The binder covers two adjoining surfaces of a bacterial PqqD family protein: a small sheet with its connecting loops, and the helices beside it.

Target sequence: MLMLSSTVSIKHEEENYMLFDNSNGNIYKINEVSHKILSLCDGENSNENIILSLTNEFDVAKADVKKDFNDLIKILLNKQYIYDNDN

Starting binder, a 74-residue minibinder: MEEAFRALLRSPLSEEEPDDIFEIAVAVAAEFPSAAAESRGLWSFEPVPLEPVARALLRGDGAAGRRFRRLLRQ

The binder's first two helices lie over the sheet, its short strand pairs with the sheet's edge, and the preceding loop reaches the target's helices. Structures and binding changes alike come from a prediction model's assessment of each variant, not from measurement. Each step changes one binder residue in the reference, the best design so far.

## Step 1: Trp43

Annotation for tryptophan 43 to phenylalanine: predicted to be affinity-neutral. In the binder's loop, tryptophan touches the target's Asp68, Asp71, Leu72 and Ile75 and hydrogen bonds to the Asp68 backbone. Phenylalanine gives up that bond and the Asp71 contact, so neither appears essential.

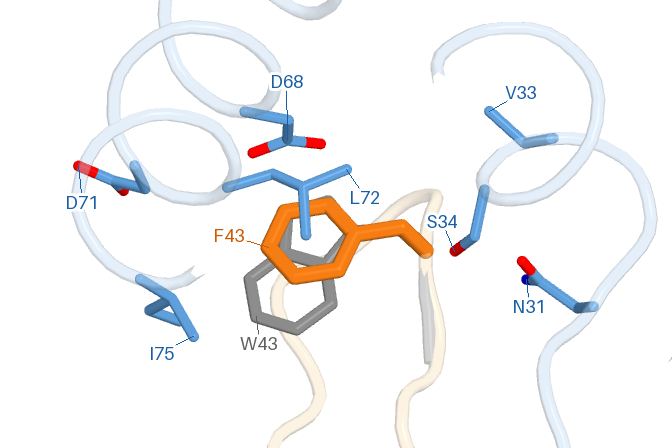
Tryptophan 43 to phenylalanine near Asp68, Leu72 and Ile75, with the old side chain gray, the new one orange and target residues blue. The close-ups each come from a single predicted structure, whose polar contacts are dashed; some don't hold up in repeat predictions, and the text doesn't count them.

## Step 2: Phe45

Predicted binding after phenylalanine 45 to histidine is weaker. From the binder's strand, phenylalanine nestles among the target's Leu19, Tyr28, Ile30, Leu76, Lys79 and Tyr81. Histidine finds no lasting contact and the binder shifts, probably because a polar ring suits this largely hydrophobic pocket poorly.

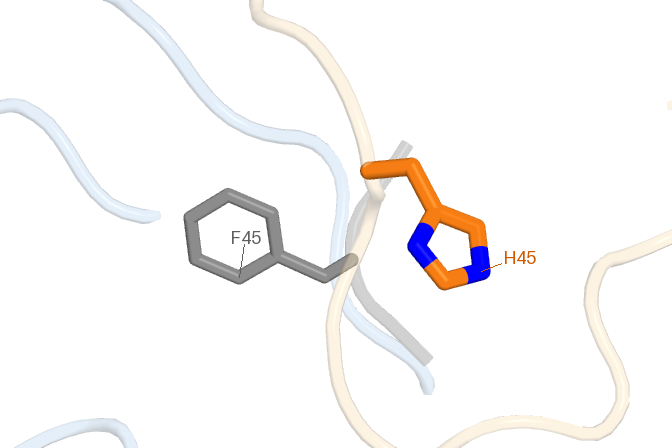
Phenylalanine 45 to histidine, with the old binder laid onto the new pose and no target residue close enough to draw.

## Step 3: Arg59

Should the binder carry arginine 59 to glutamate, its affinity is expected to hold steady. Neither side chain makes a stable target contact from the third helix, which likely explains why reversing the charge matters so little.

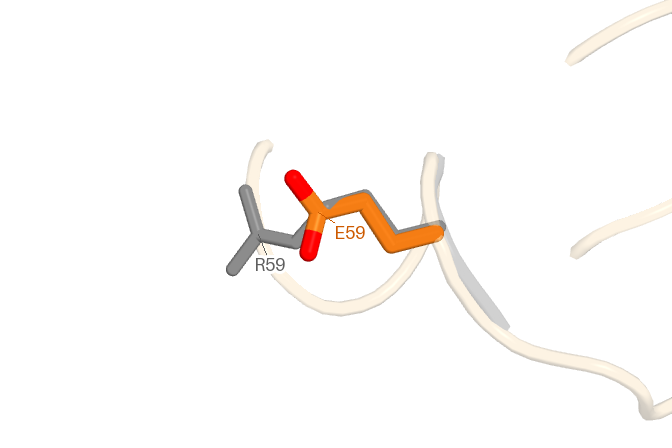
Arginine 59 to glutamate, with no target residue close enough to draw.

## Step 4: Arg6

Arginine 6 to leucine is predicted to be affinity-neutral. From the first helix, arginine hydrogen bonds to the target's Asn26 and the backbone of Asn24. Leucine only rests against Asn24, though binder Arg10 gains a bond to the target's Asn22 backbone, which may compensate.

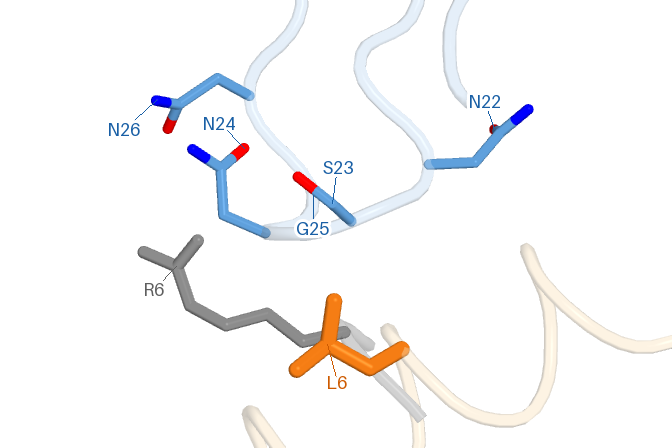
Arginine 6 to leucine beside target Asn24, Gly25 and Asn26.

## Step 5: Trp43

Modelled binding after tryptophan 43 to serine is about the same. Serine leaves the target's Asp71, Leu72 and Ile75, instead touching Val33 and Ser34 and hydrogen bonding to Asp68. Binder Phe45 picks up Leu72 and Ile75, perhaps making up for the missing ring.

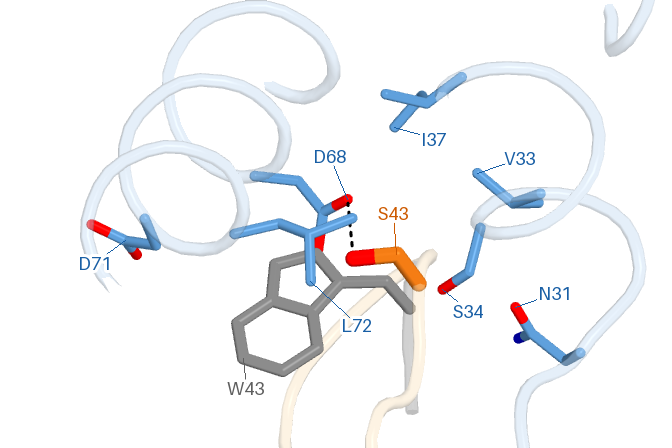
Tryptophan 43 to serine among target Val33, Ser34, Asp68 and Leu72.

## Step 6: Phe45

With phenylalanine 45 changed to leucine, predicted affinity holds steady. Of the target's pocket residues, leucine retains only Tyr28 and Lys79. Set beside histidine, this suggests that hydrophobic character matters more here than an aromatic ring or a complete fit.

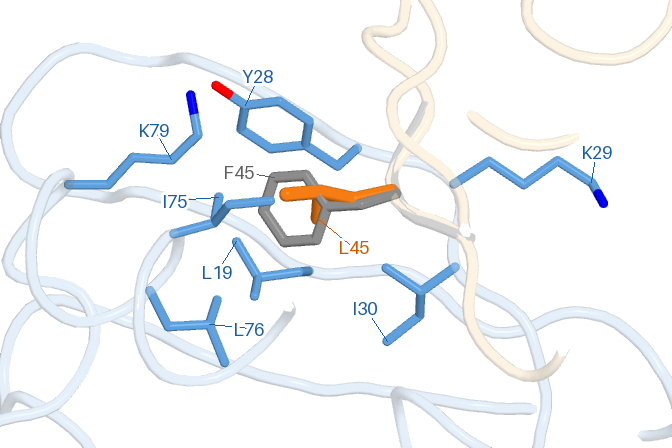
Phenylalanine 45 to leucine among target Leu19, Tyr28, Ile30 and Lys79.

## Step 7: Arg40

The prediction for arginine 40 to lysine is affinity-neutral. In the binder's loop, both form a salt bridge with the target's Asp71 while sitting near the like-charged Lys67. Lysine also leans on Asp71, but the balance of attraction and repulsion seems little altered.

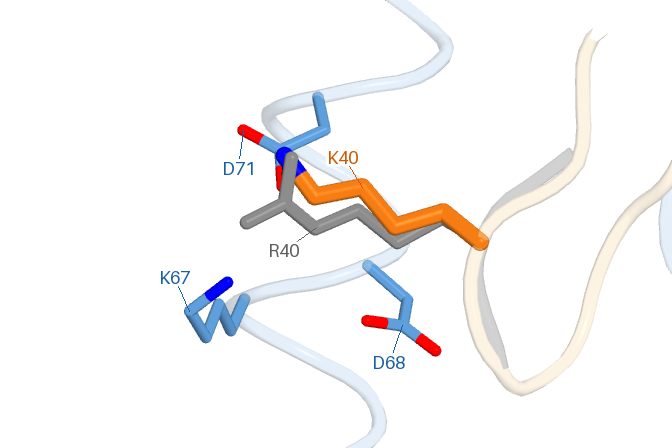
Arginine 40 to lysine near target Lys67, Asp68 and Asp71.

## Step 8: Val48

Computed binding after valine 48 to leucine is essentially the same. Just beyond the binder's strand, valine makes a backbone hydrogen bond with the target's Ile27 and lies against Ile27, Tyr28 and Lys29. Leucine keeps only the bond and the Ile27 contact, which apparently suffice.

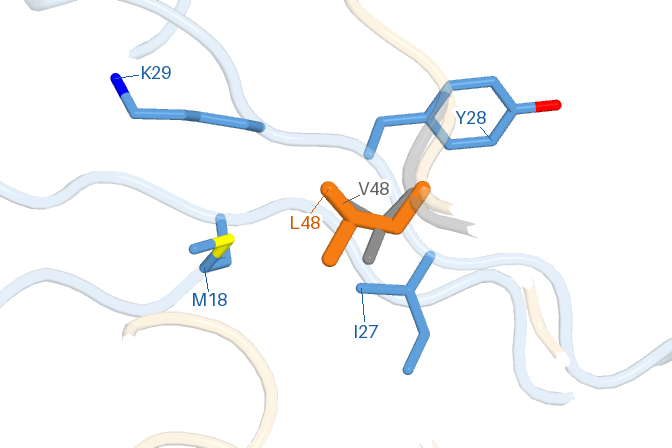
Valine 48 to leucine beside target Ile27, Tyr28 and Lys29.

## Step 9: Val48

Should the binder carry valine 48 to glutamate, its predicted affinity falls sharply. The model no longer places the binder reliably, so no new contacts can be read. A plausible cause is the cost of burying a charge against the target's Ile27, where valine and leucine both fit.

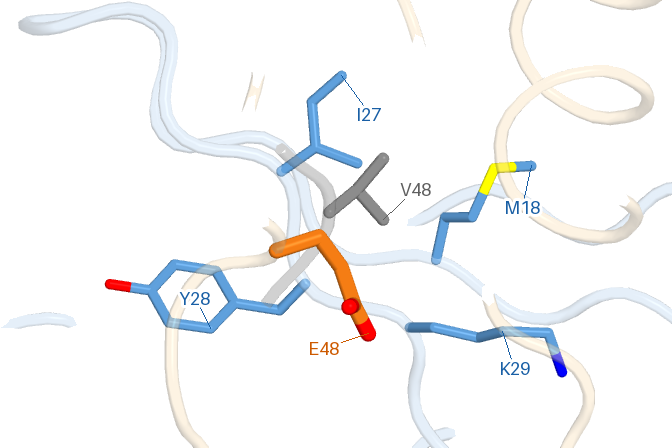
Valine 48 to glutamate near target Met18, Ile27, Tyr28 and Lys29.

## Step 10: Pro47

Proline 47 to tyrosine comes out affinity-neutral in the prediction. Proline, in the binder's strand, rests on the target's Tyr28. Tyrosine keeps that contact and extends to Asn26, so there is room for a larger residue but no evident reward.

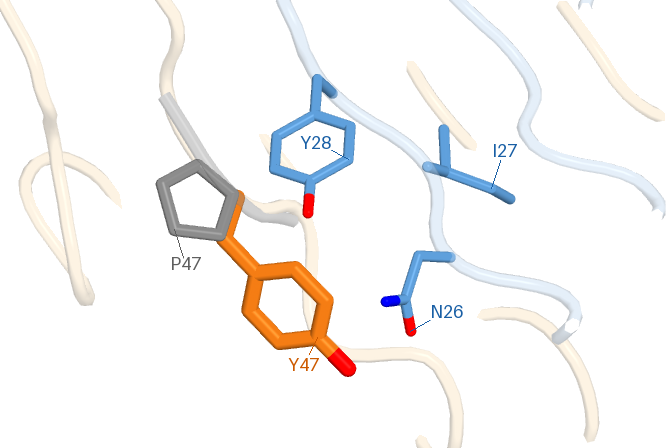
Proline 47 to tyrosine beside target Asn26 and Tyr28.

## Step 11: Arg40

Predicted binding after arginine 40 to glycine is stronger, and this variant becomes the reference. Glycine only grazes the target's Asp68, giving up both the Asp71 salt bridge and the positive charge near Lys67. Binder Gly41 gains a backbone hydrogen bond to Asp68, while binder Ser44 loses some contact with the target's Asn31.

Relief from repulsion, or a loop freer to settle, could explain the gain; lysine offered neither. A salt bridge from binder Glu38 to target Lys79 also forms, but it appeared in several neutral steps too.

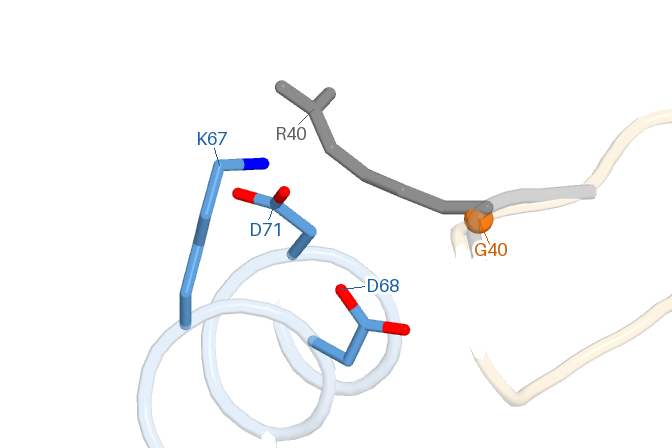
Arginine 40 to glycine near target Lys67, Asp68 and Asp71.

## Step 12: Phe22

If the binder carries phenylalanine 22 to isoleucine, its affinity is expected to fall steeply. From the second helix, phenylalanine spreads across the target's Lys11, His12, Glu13, Asn16, Met18 and Phe20. Isoleucine merely brushes Glu13, and the salt bridge from binder Asp19 to Lys11 disappears. This patch seems to need a broad ring that a branched aliphatic side chain cannot replace.

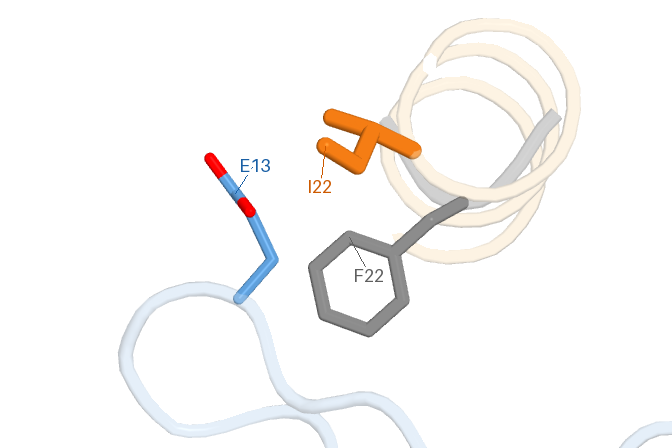
Phenylalanine 22 to isoleucine near target Glu13, with the old binder laid onto the new pose.

## Step 13: Leu42

Annotation for leucine 42 to arginine: affinity-neutral, as modelled. Leucine touches the target's Val60, Val65 and Asp68, whereas arginine lies against Val33 and Val60. Both keep backbone hydrogen bonds to Asn31 and Asp68, suggesting that the main chain does much of this loop position's work.

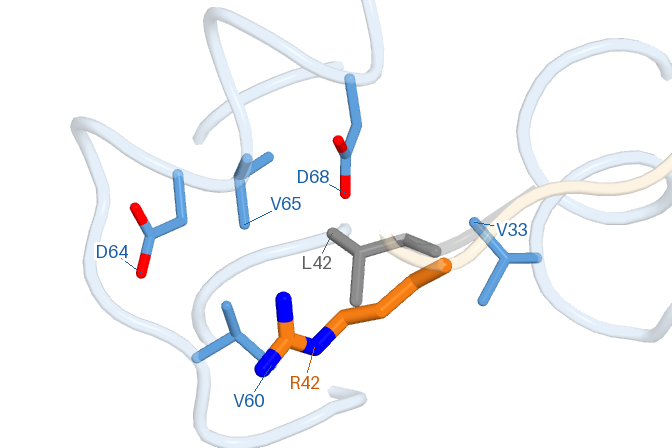
Leucine 42 to arginine among target Val33, Val60, Val65 and Asp68.

## Step 14: Ser44

Binding after serine 44 to threonine is predicted to be about the same. Both residues use their backbone, in the binder's strand, to hydrogen bond with the target's Asn31 and Ser34. Threonine restores the additional Asn31 contacts lost in step 11, without apparent benefit.

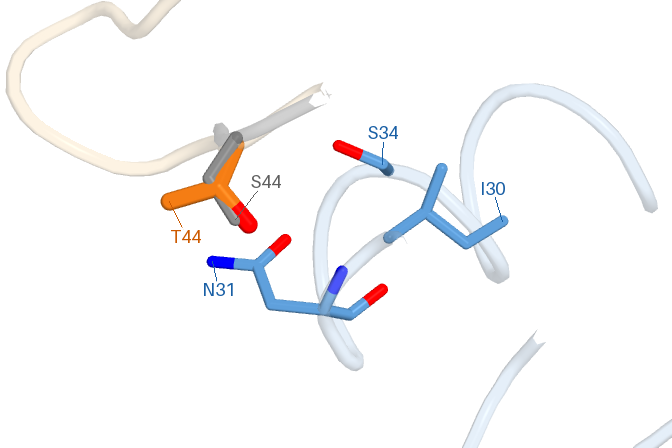
Serine 44 to threonine beside target Ile30, Asn31 and Ser34.

## Step 15: Glu38

With glutamate 38 changed to glutamine, computed affinity holds steady. This loop residue trades its salt bridge with the target's Lys79 for contact with Ile75. The bridge therefore looks dispensable, and an unlikely explanation for the gain in step 11.

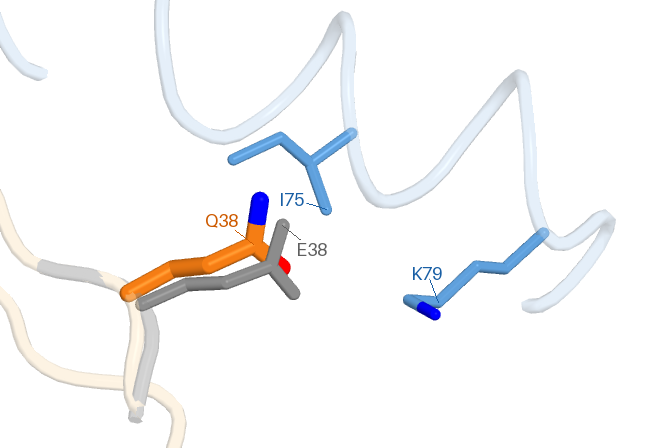
Glutamate 38 to glutamine near target Ile75 and Lys79.

## Step 16: Pro18

Proline 18 to tyrosine is predicted to enhance affinity, and the variant becomes the reference, retaining Gly40. Proline, in the second helix, hardly reaches the target's Lys11. Tyrosine lies against Ser9, Lys11 and Phe20 and hydrogen bonds to Ser9 and Asn22. Binder Leu9 also gains a backbone bond to Asn22, while binder Phe22 lets go of Phe20. A ring tipped with a hydroxyl probably suits this underused patch of mixed hydrophobic and polar character.

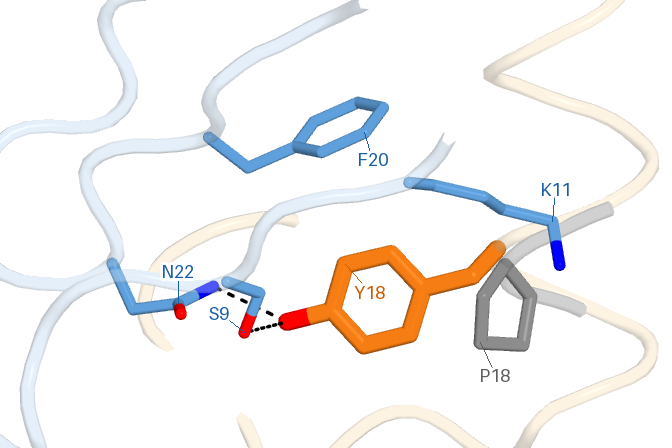
Proline 18 to tyrosine among target Ser9, Lys11, Phe20 and Asn22.

## Step 17: Phe45

Predicted binding after phenylalanine 45 to glutamate is much weaker. Glutamate forms a salt bridge with the target's Lys79 but abandons Leu19, Tyr28, Ile30, Leu76 and Tyr81, and the bond from binder Gly41 to Asp68 is lost. Together with histidine and leucine, this points to a pocket that needs a nonpolar occupant.

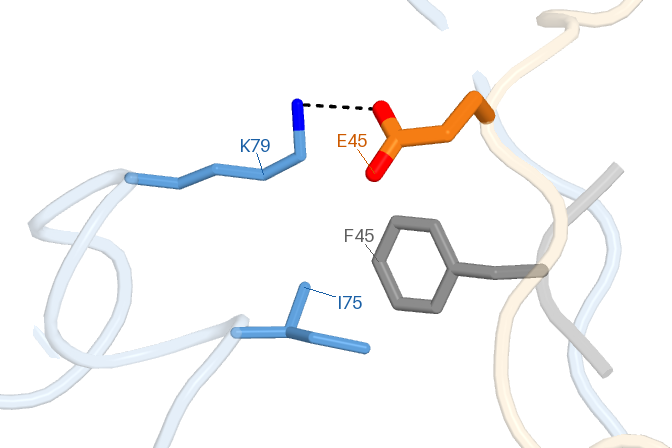
Phenylalanine 45 to glutamate near target Ile75 and Lys79, with the old binder laid onto the new pose.

## What this target wants

The best design is the reference from step 16, carrying arginine 40 to glycine and proline 18 to tyrosine. It is predicted to bind much more strongly than the starting binder, with a well-defined interface.

Final sequence: MEEAFRALLRSPLSEEEYDDIFEIAVAVAAEFPSAAAESGGLWSFEPVPLEPVARALLRGDGAAGRRFRRLLRQ

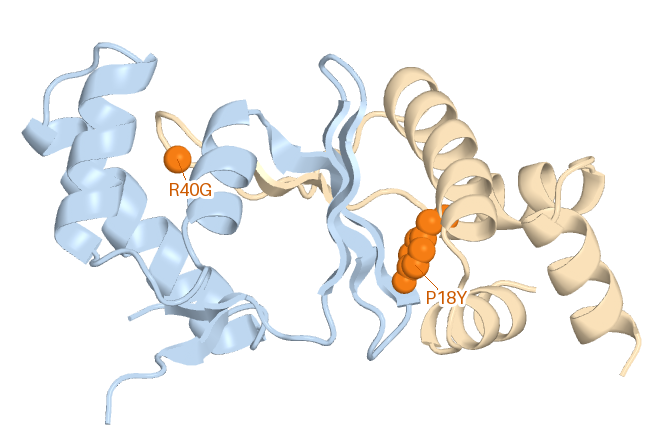
The final complex, with the target pale blue, the binder pale orange and side chains that differ from the start as orange spheres.

The predictions favor a binder anchored at positions 22, 45 and 48. They favor phenylalanine at 22, spread over the target's sheet; phenylalanine or leucine at 45, in the pocket by the target's Tyr28; and valine or leucine at 48, against the target's Ile27. Backbone hydrogen bonds from binder residues 42, 44, 46 and 48 accompany these anchors and look worth preserving.

Modelled binding improves with tyrosine at 18, reaching the target's Ser9 and Asn22, and with glycine rather than a long positive side chain at 40. Binder positions 6, 38, 42, 43, 44, 47 and 59 tolerate the replacements tried, although added contacts there bring no clear gain. The predictions argue against isoleucine at 22, histidine or glutamate at 45, and glutamate at 48, and against trading a hydrophobic anchor for a salt bridge.